Target, a MmcQ/YjbR family DNA-binding protein from Tessaracoccus: MPHAFDPHHPTLVRVRQLALALPGAAEKLVVGHPAFYTRKVFAYFGMSYKTGDTWTHNPVSVSVLLPDDERLALLEEARCFVPGYIGPAGFVGVLLDDATDWEEIGELLEESFRLTAGARLVAALDGRHRSS

Starting nanobody, numbered sequentially along the chain: QVQLQESGGGLVQPGGSLTLSCAASGYTRSIIIMGWFRQAPGKENEGVAAIFIGDGIATYADSVKGRFTISRDNAKDTVYLRMNSLKPEDTAIYYCASLSALSGPSDEYDYWGQGTQVTVSS

Predicted structure:
């Protein structure tokens, strides 16, 4: 496959750690990209996107599912993008670099998890927050 | 949720042509791939063709390359399988399937149609 991702990229490892800390979360490949899921996928790593006629493949990035108003607000920021293939489903991509606020990324992952995981897993997450 | 409905199956002579349609309904904006599978009596389910809804890139099983064409009409949420130069071994139930951006625990297609019979006989 042209444009293969690095499965050991340090930023992917960090995203994986945050995503897999959520109750019931697991990882698979969807169309060659890491996807984090419970009952449904709540995050993707490295989704390609298009600017004009130019594709950027395997950017260091995480894409999450958000309500339309929050997604549209984030898309006003330069670091955010509409990921290819999954954008119409409601995902927004966030480029990651040395300036990344990892508390924010954790919050985005949790919000996407809350939209997708169902009440039982959301309750499990809320129980962990009280215990910790 | 997504619902898929196939149509266009039937009886055709060897060398003939047939076009299958698959109409998607429901939350179709989540669909990233639609494809066709087939199952002949006594055989395993076989992928035939698939198309990415966003850019139209298509893939084919070796057994149908050059004879079958998958295409899309995104305005109607419909994909087509045009089957030319049909052979008796193409006889099968043809199923439409879709993969969602929100797919669950499986890497496989998550929504399936009911199937449409294609019979190629003299």

All structures and binding effects here are computed, not measured.

## Round 1: positions 103 and 106

Ser103Gly and Ser106Asn alter the binder's CDR3. Ser103 hydrogen-bonds to target Lys28 and pairs backbones with target Val41, while the Ser106 backbone also bonds to Lys28. For this pair, predicted binding improves, and the variant becomes the running best.

Gly103 only grazes the target, but binder Leu102 takes over the Val41 bond, and Asn106 keeps the Lys28 bond. Binder Asp55 stops packing against target Tyr85. Glycine may let the loop settle differently, though neither mutation is tested alone.

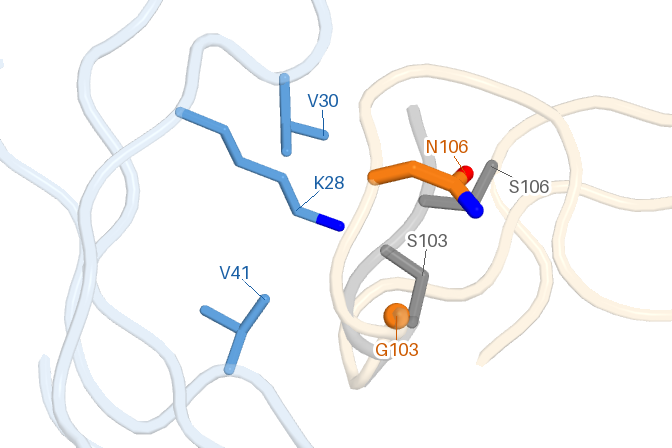
Ser103Gly and Ser106Asn, with old side chains gray, new ones orange, and target Lys28, Val30 and Val41 blue. These views use one predicted model apiece and draw its polar contacts as dashes; the text goes by what most predictions agree on, which may be fewer bonds.

## Round 2: positions 103 and 104

Gly103Ser restores serine at a lightly engaged position, and Gly104Phe replaces a residue whose backbone bonds to target Lys28. Together they are predicted to make the binder far less potent than the running best, which stands.

The variant has no reliable placement on the target. Since the starting design accommodates Ser103, suspicion falls on phenylalanine crowding the loop.

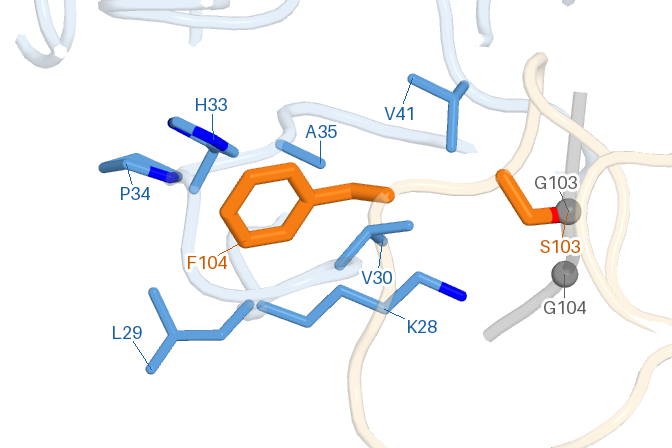
Gly104Phe and Gly103Ser overlaid on the earlier pose, near target Lys28, Val30 and Val41.

## Round 3: positions 102 and 105

Leu102Ile changes a residue that pairs backbones with target Val41 and rests against target Leu65 and Phe91. Pro105Trp changes one that brushes target Lys28 and Tyr37. Computed consequence: greatly weakened binding, so both are dropped.

No dependable complex emerges. Branching closer to the backbone at 102, or trading a rigid proline for a large indole, could distort CDR3.

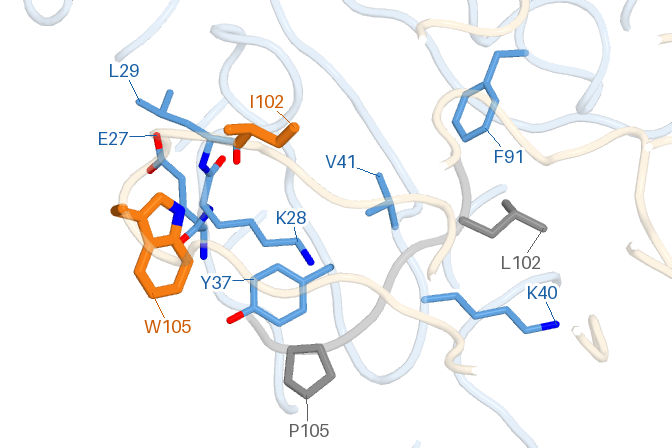
Pro105Trp and Leu102Ile overlaid on the earlier pose, near target Lys28, Tyr37, Val41 and Phe91.

## Round 4: positions 29 and 107

Arg29Gln replaces a CDR1 arginine bonded to the backbone of target Pro88, and Asp107Met a CDR3 residue without steady contact. With these mutations, modelled binding worsens sharply, and the running best is unchanged.

The binding geometry is uncertain. The shorter, neutral glutamine may not reproduce arginine's hydrogen bond, although an indirect effect of Met107 is also possible.

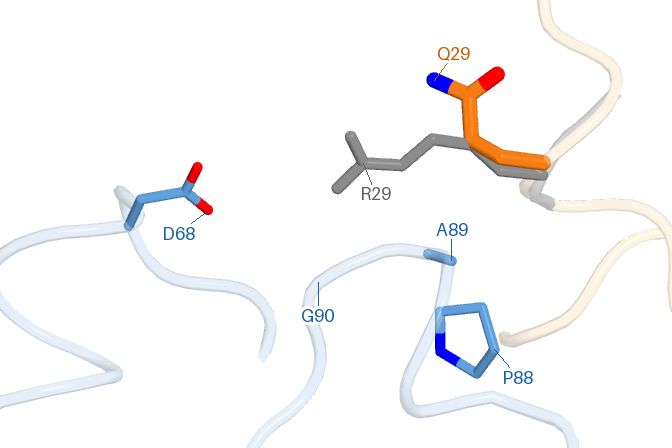
Arg29Gln overlaid on the earlier pose, near target Asp68, Pro88 and Ala89.

## Round 5: positions 52 and 54

Phe52Tyr and Gly54Gln lie in CDR2, where Phe52 sits against target Val31 and Tyr85 and Gly54 has no lasting contact. The pair is expected to make the binder more potent, and both enter the running best.

Tyr52 stays against Tyr85, though not Val31. Gln54 also leans on Tyr85 and hydrogen-bonds to its backbone, while binder Leu102 loses its bond to target Val41. Glutamine's reach and polar amide plausibly add a foothold, but its share is not isolated.

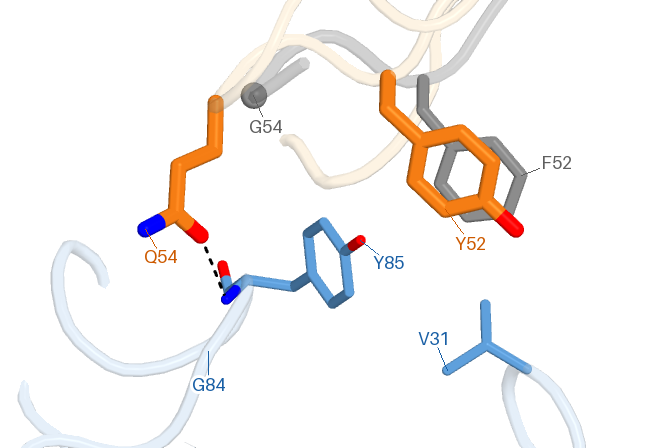
Phe52Tyr and Gly54Gln with target Val31, Gly84 and Tyr85.

## Round 6: positions 102, 103 and 105

The mutations are Leu102Asp, Gly103Ser and Pro105Asp. In the running best, Leu102 lies against target Lys40 and Phe91, Gly103 pairs backbones with target Val41, and Pro105 meets target Tyr37. Predicted consequence: much weaker binding, and none is kept.

No trustworthy pose results. Two carboxylates replace nonpolar groups beside aromatic rings, where shedding water is probably costly.

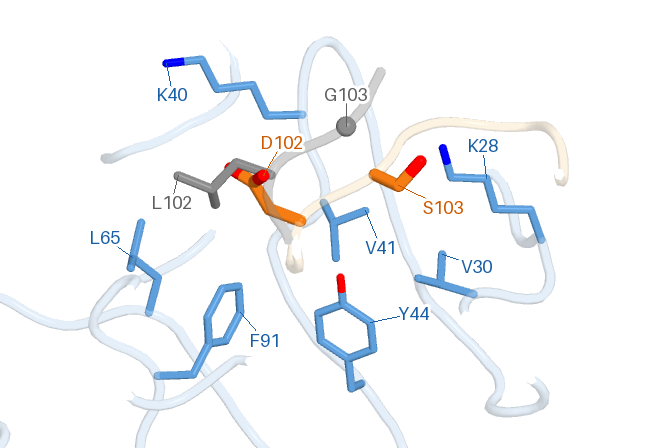
Leu102Asp and Gly103Ser overlaid on the earlier pose, near target Lys40, Val41 and Phe91.

## Round 7: positions 29 and 101

Arg29Asp reverses the charge of a residue bonded to the backbones of target Pro88 and Ala89. Ala101Val enlarges a CDR3 residue that touches target Ile86 and bonds through its backbone to target Tyr44. Here computed binding worsens greatly, and the running best stays.

The variant cannot be placed with confidence. Aspartate cannot donate arginine's side-chain hydrogen bonds, and valine may overfill alanine's space.

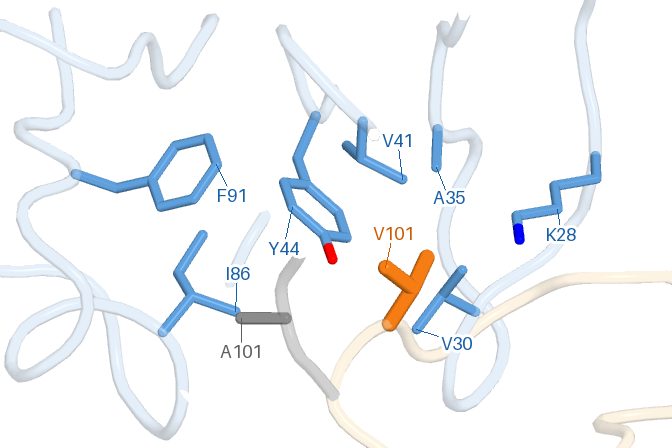
Ala101Val overlaid on the earlier pose, near target Tyr44, Ile86 and Phe91.

## Round 8: positions 32 and 104

Ile32Met changes a CDR1 residue nestled against target Tyr85 and Ile86, and Gly104Trp the glycine bonded to target Lys28. They are predicted to leave the binder far less potent than the running best, and are discarded.

Met32 keeps both contacts, while Trp104 retains the Lys28 bond and reaches target Arg39. The bond to target Val41 shifts from binder Gly103 to Leu102. These contacts do not explain the loss; loop strain is one possibility.

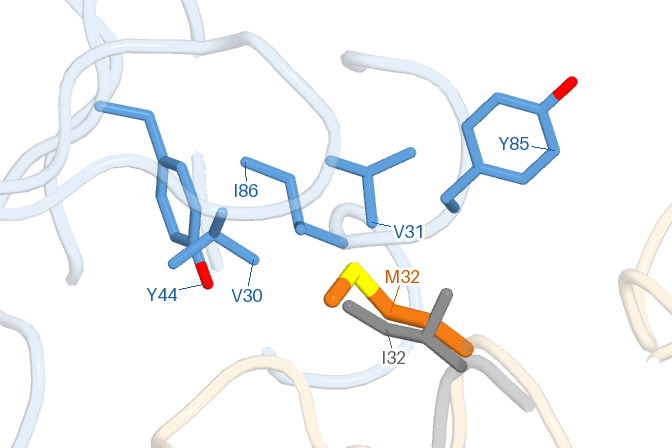
Ile32Met with target Val31, Tyr85 and Ile86.

## Round 9: positions 29, 99 and 101

Arg29His, Leu99Ser and Ala101Pro come together. Arg29 bonds to target Pro88 and Ala89, Leu99 in CDR3 skims target Val30 and Val31, and Ala101 engages target Tyr44 and Ile86. Modelled consequence: severely weakened binding, with nothing carried forward.

The pose is unresolved. Proline restricts the backbone and lacks an amide hydrogen, so it may disrupt the Tyr44 bond, but the other mutations could also contribute.

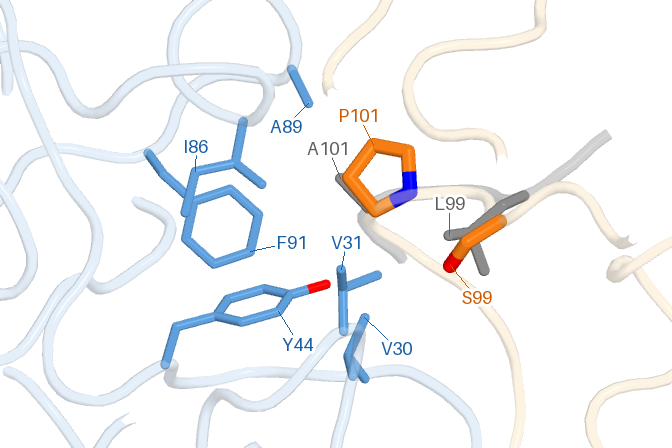
Ala101Pro and Leu99Ser with target Val30, Val31, Tyr44 and Ile86.

## Round 10: positions 101 and 103

Ala101Val and Gly103Ala enlarge residues whose backbones bond to target Tyr44 and Val41, respectively. For this combination, predicted binding worsens steeply, and the running best remains.

No reliable contacts can be read. Both variants carrying Val101 fare badly, which suggests limited room there, although valine never appears alone.

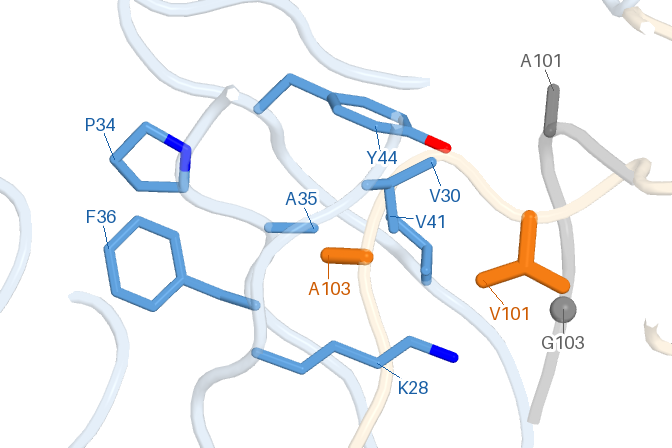
Ala101Val and Gly103Ala overlaid on the earlier pose, near target Val30, Val41 and Tyr44.

## Round 11: positions 30, 100 and 103

The mutations are Ser30Asp in CDR1, and Ser100Gly and Gly103Thr in CDR3. Ser30 grazes target Ala89, Ser100 grazes target Tyr44, and Gly103 pairs backbones with target Val41. The trio is expected to render the binder more potent, and this variant becomes the running best.

Asp30 and Gly100 remain peripheral. Thr103 keeps the Val41 bond and adds packing against target Val30, while binder Ala101 gains target Phe91. Threonine's methyl group may suit the nonpolar valine, and Gly100 may help the loop adjust, but the gain belongs to the set.

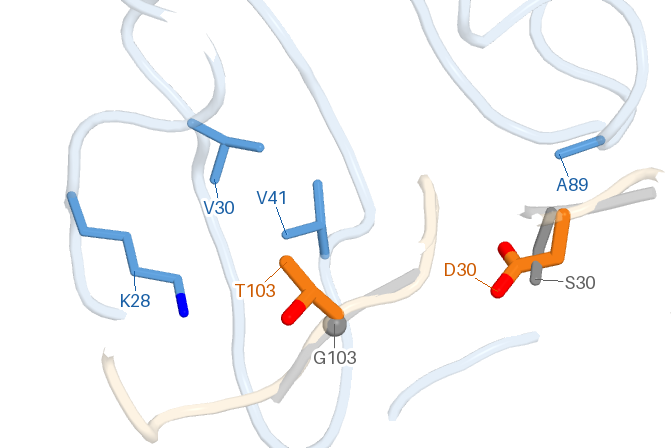
Gly103Thr and Ser30Asp with target Lys28, Val30, Val41 and Ala89.

## Round 12: positions 33, 102 and 104

Ile33Leu alters a CDR1 residue in slight contact with target Val31. Leu102Asn replaces the leucine against target Lys40 and Phe91, and Gly104Lys the glycine bonded to target Lys28. Computed consequence: far weaker binding, so all are set aside.

No convincing arrangement is found. Asparagine likely covers Phe91 poorly, and lysine brings bulk and positive charge near the target's own lysine.

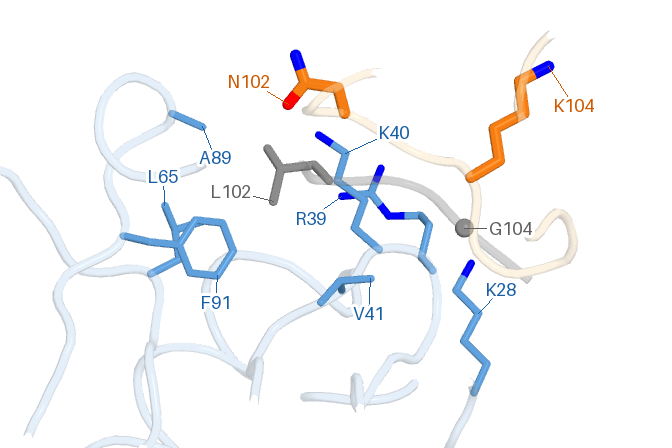
Leu102Asn and Gly104Lys with target Lys28, Arg39, Lys40 and Phe91.

## Round 13: positions 27, 32 and 55

Tyr27Ile removes a CDR1 tyrosine bonded to the backbone of target Ala89. Ile32Tyr enlarges the residue against target Tyr85 and Ile86, and Asp55Ser shortens a CDR2 residue that touches and hydrogen-bonds to Tyr85. With these three, modelled binding worsens drastically, and the running best holds.

Placement is uncertain. Isoleucine lacks tyrosine's hydroxyl, serine may fall short of Tyr85, and Tyr32 may crowd it.

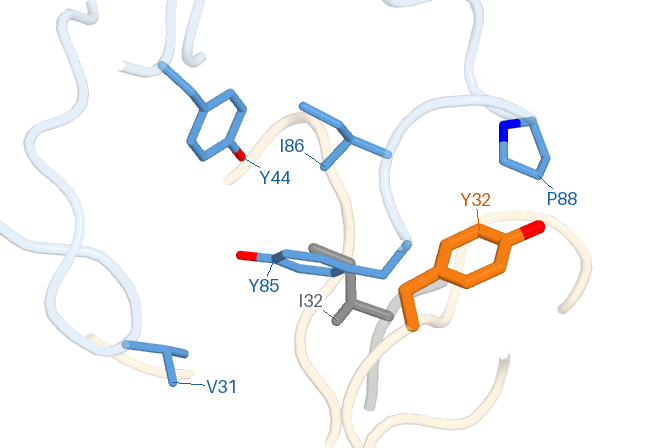
Ile32Tyr with target Val31, Tyr85 and Ile86.

## Round 14: positions 32, 54 and 57

Ile32Leu, Gln54Phe and Ile57Asp are combined. Ile32 contacts target Tyr85 and Ile86, Gln54 lies along target Gly84 and Tyr85 and bonds to the latter's backbone, and Ile57 in CDR2 has no steady partner. The prediction is a much less potent binder, so none is retained.

The complex is poorly defined. Phenylalanine cannot make glutamine's side-chain hydrogen bond, and leucine's different branching may fit less well.

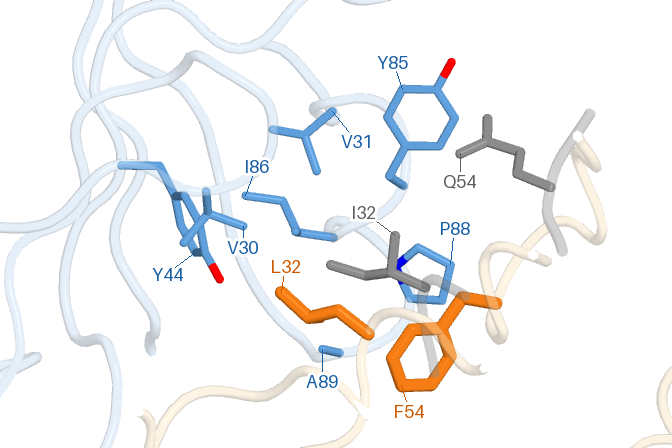
Ile32Leu and Gln54Phe with target Val31, Tyr85 and Ile86.

## Round 15: positions 52 and 105

Tyr52Ile replaces a ring resting on target Val31 and Tyr85, and Pro105Met a proline set against target Tyr37 and Arg39. Predicted consequence: greatly weakened binding, leaving the running best in place.

Ile52 retains only Tyr85 and Met105 only Tyr37, while binder Asp55 loses its packing against Tyr85. The broad aromatic ring and rigid proline probably fit these surfaces better than their nonpolar replacements.

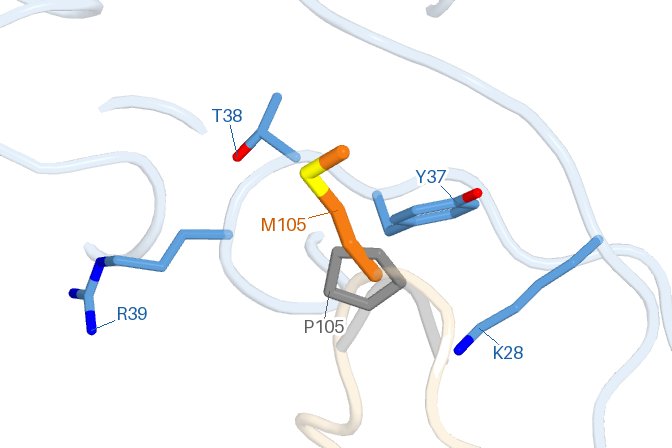
Pro105Met with target Lys28, Tyr37 and Arg39.

## What the predictions favor

The overall best design comes from round 11 and carries Ser30Asp, Phe52Tyr, Gly54Gln, Ser100Gly, Ser103Thr and Ser106Asn. It is predicted to bind far better than the start, with a confidently modelled interface.

Its sequence: QVQLQESGGGLVQPGGSLTLSCAASGYTRDIIIMGWFRQAPGKENEGVAAIYIQDGIATYADSVKGRFTISRDNAKDTVYLRMNSLKPEDTAIYYCASLGALTGPNDEYDYWGQGTQVTVSS

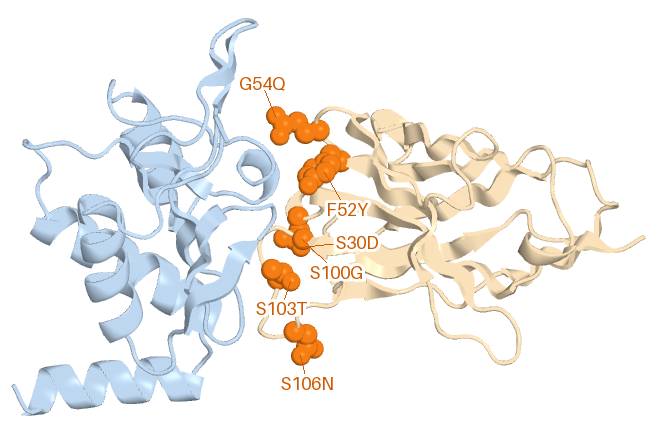
The whole final complex, with the target pale blue, the binder pale orange, and side chains that differ from the start as orange spheres.

The predictions favor a compact CDR3 that bonds through its backbone: binder Ala101 to target Tyr44, Thr103 to target Val41, and Gly104 and Asn106 to target Lys28. The preferred residues are small at 101, leucine at 102 against target Phe91, glycine at 104, and proline at 105 against target Tyr37 and Arg39. Position 103 accommodates serine, glycine or threonine, with threonine packing against target Val30.

A second patch surrounds target Tyr85. There the favored binder has isoleucine at 32, an aromatic ring at 52, and hydrogen-bonding glutamine and aspartate at 54 and 55. Nearby, binder Tyr27 bonds to the backbone of target Ala89, and binder Arg29 rests on target Pro88.

The predictions argue against bulk at binder position 104, valine or proline at 101, polar residues at 102, and replacing Arg29, Ile32 or Pro105. Even swaps between leucine and isoleucine appear only in much poorer variants. Because every round combines mutations, each of these single-position preferences remains an inference.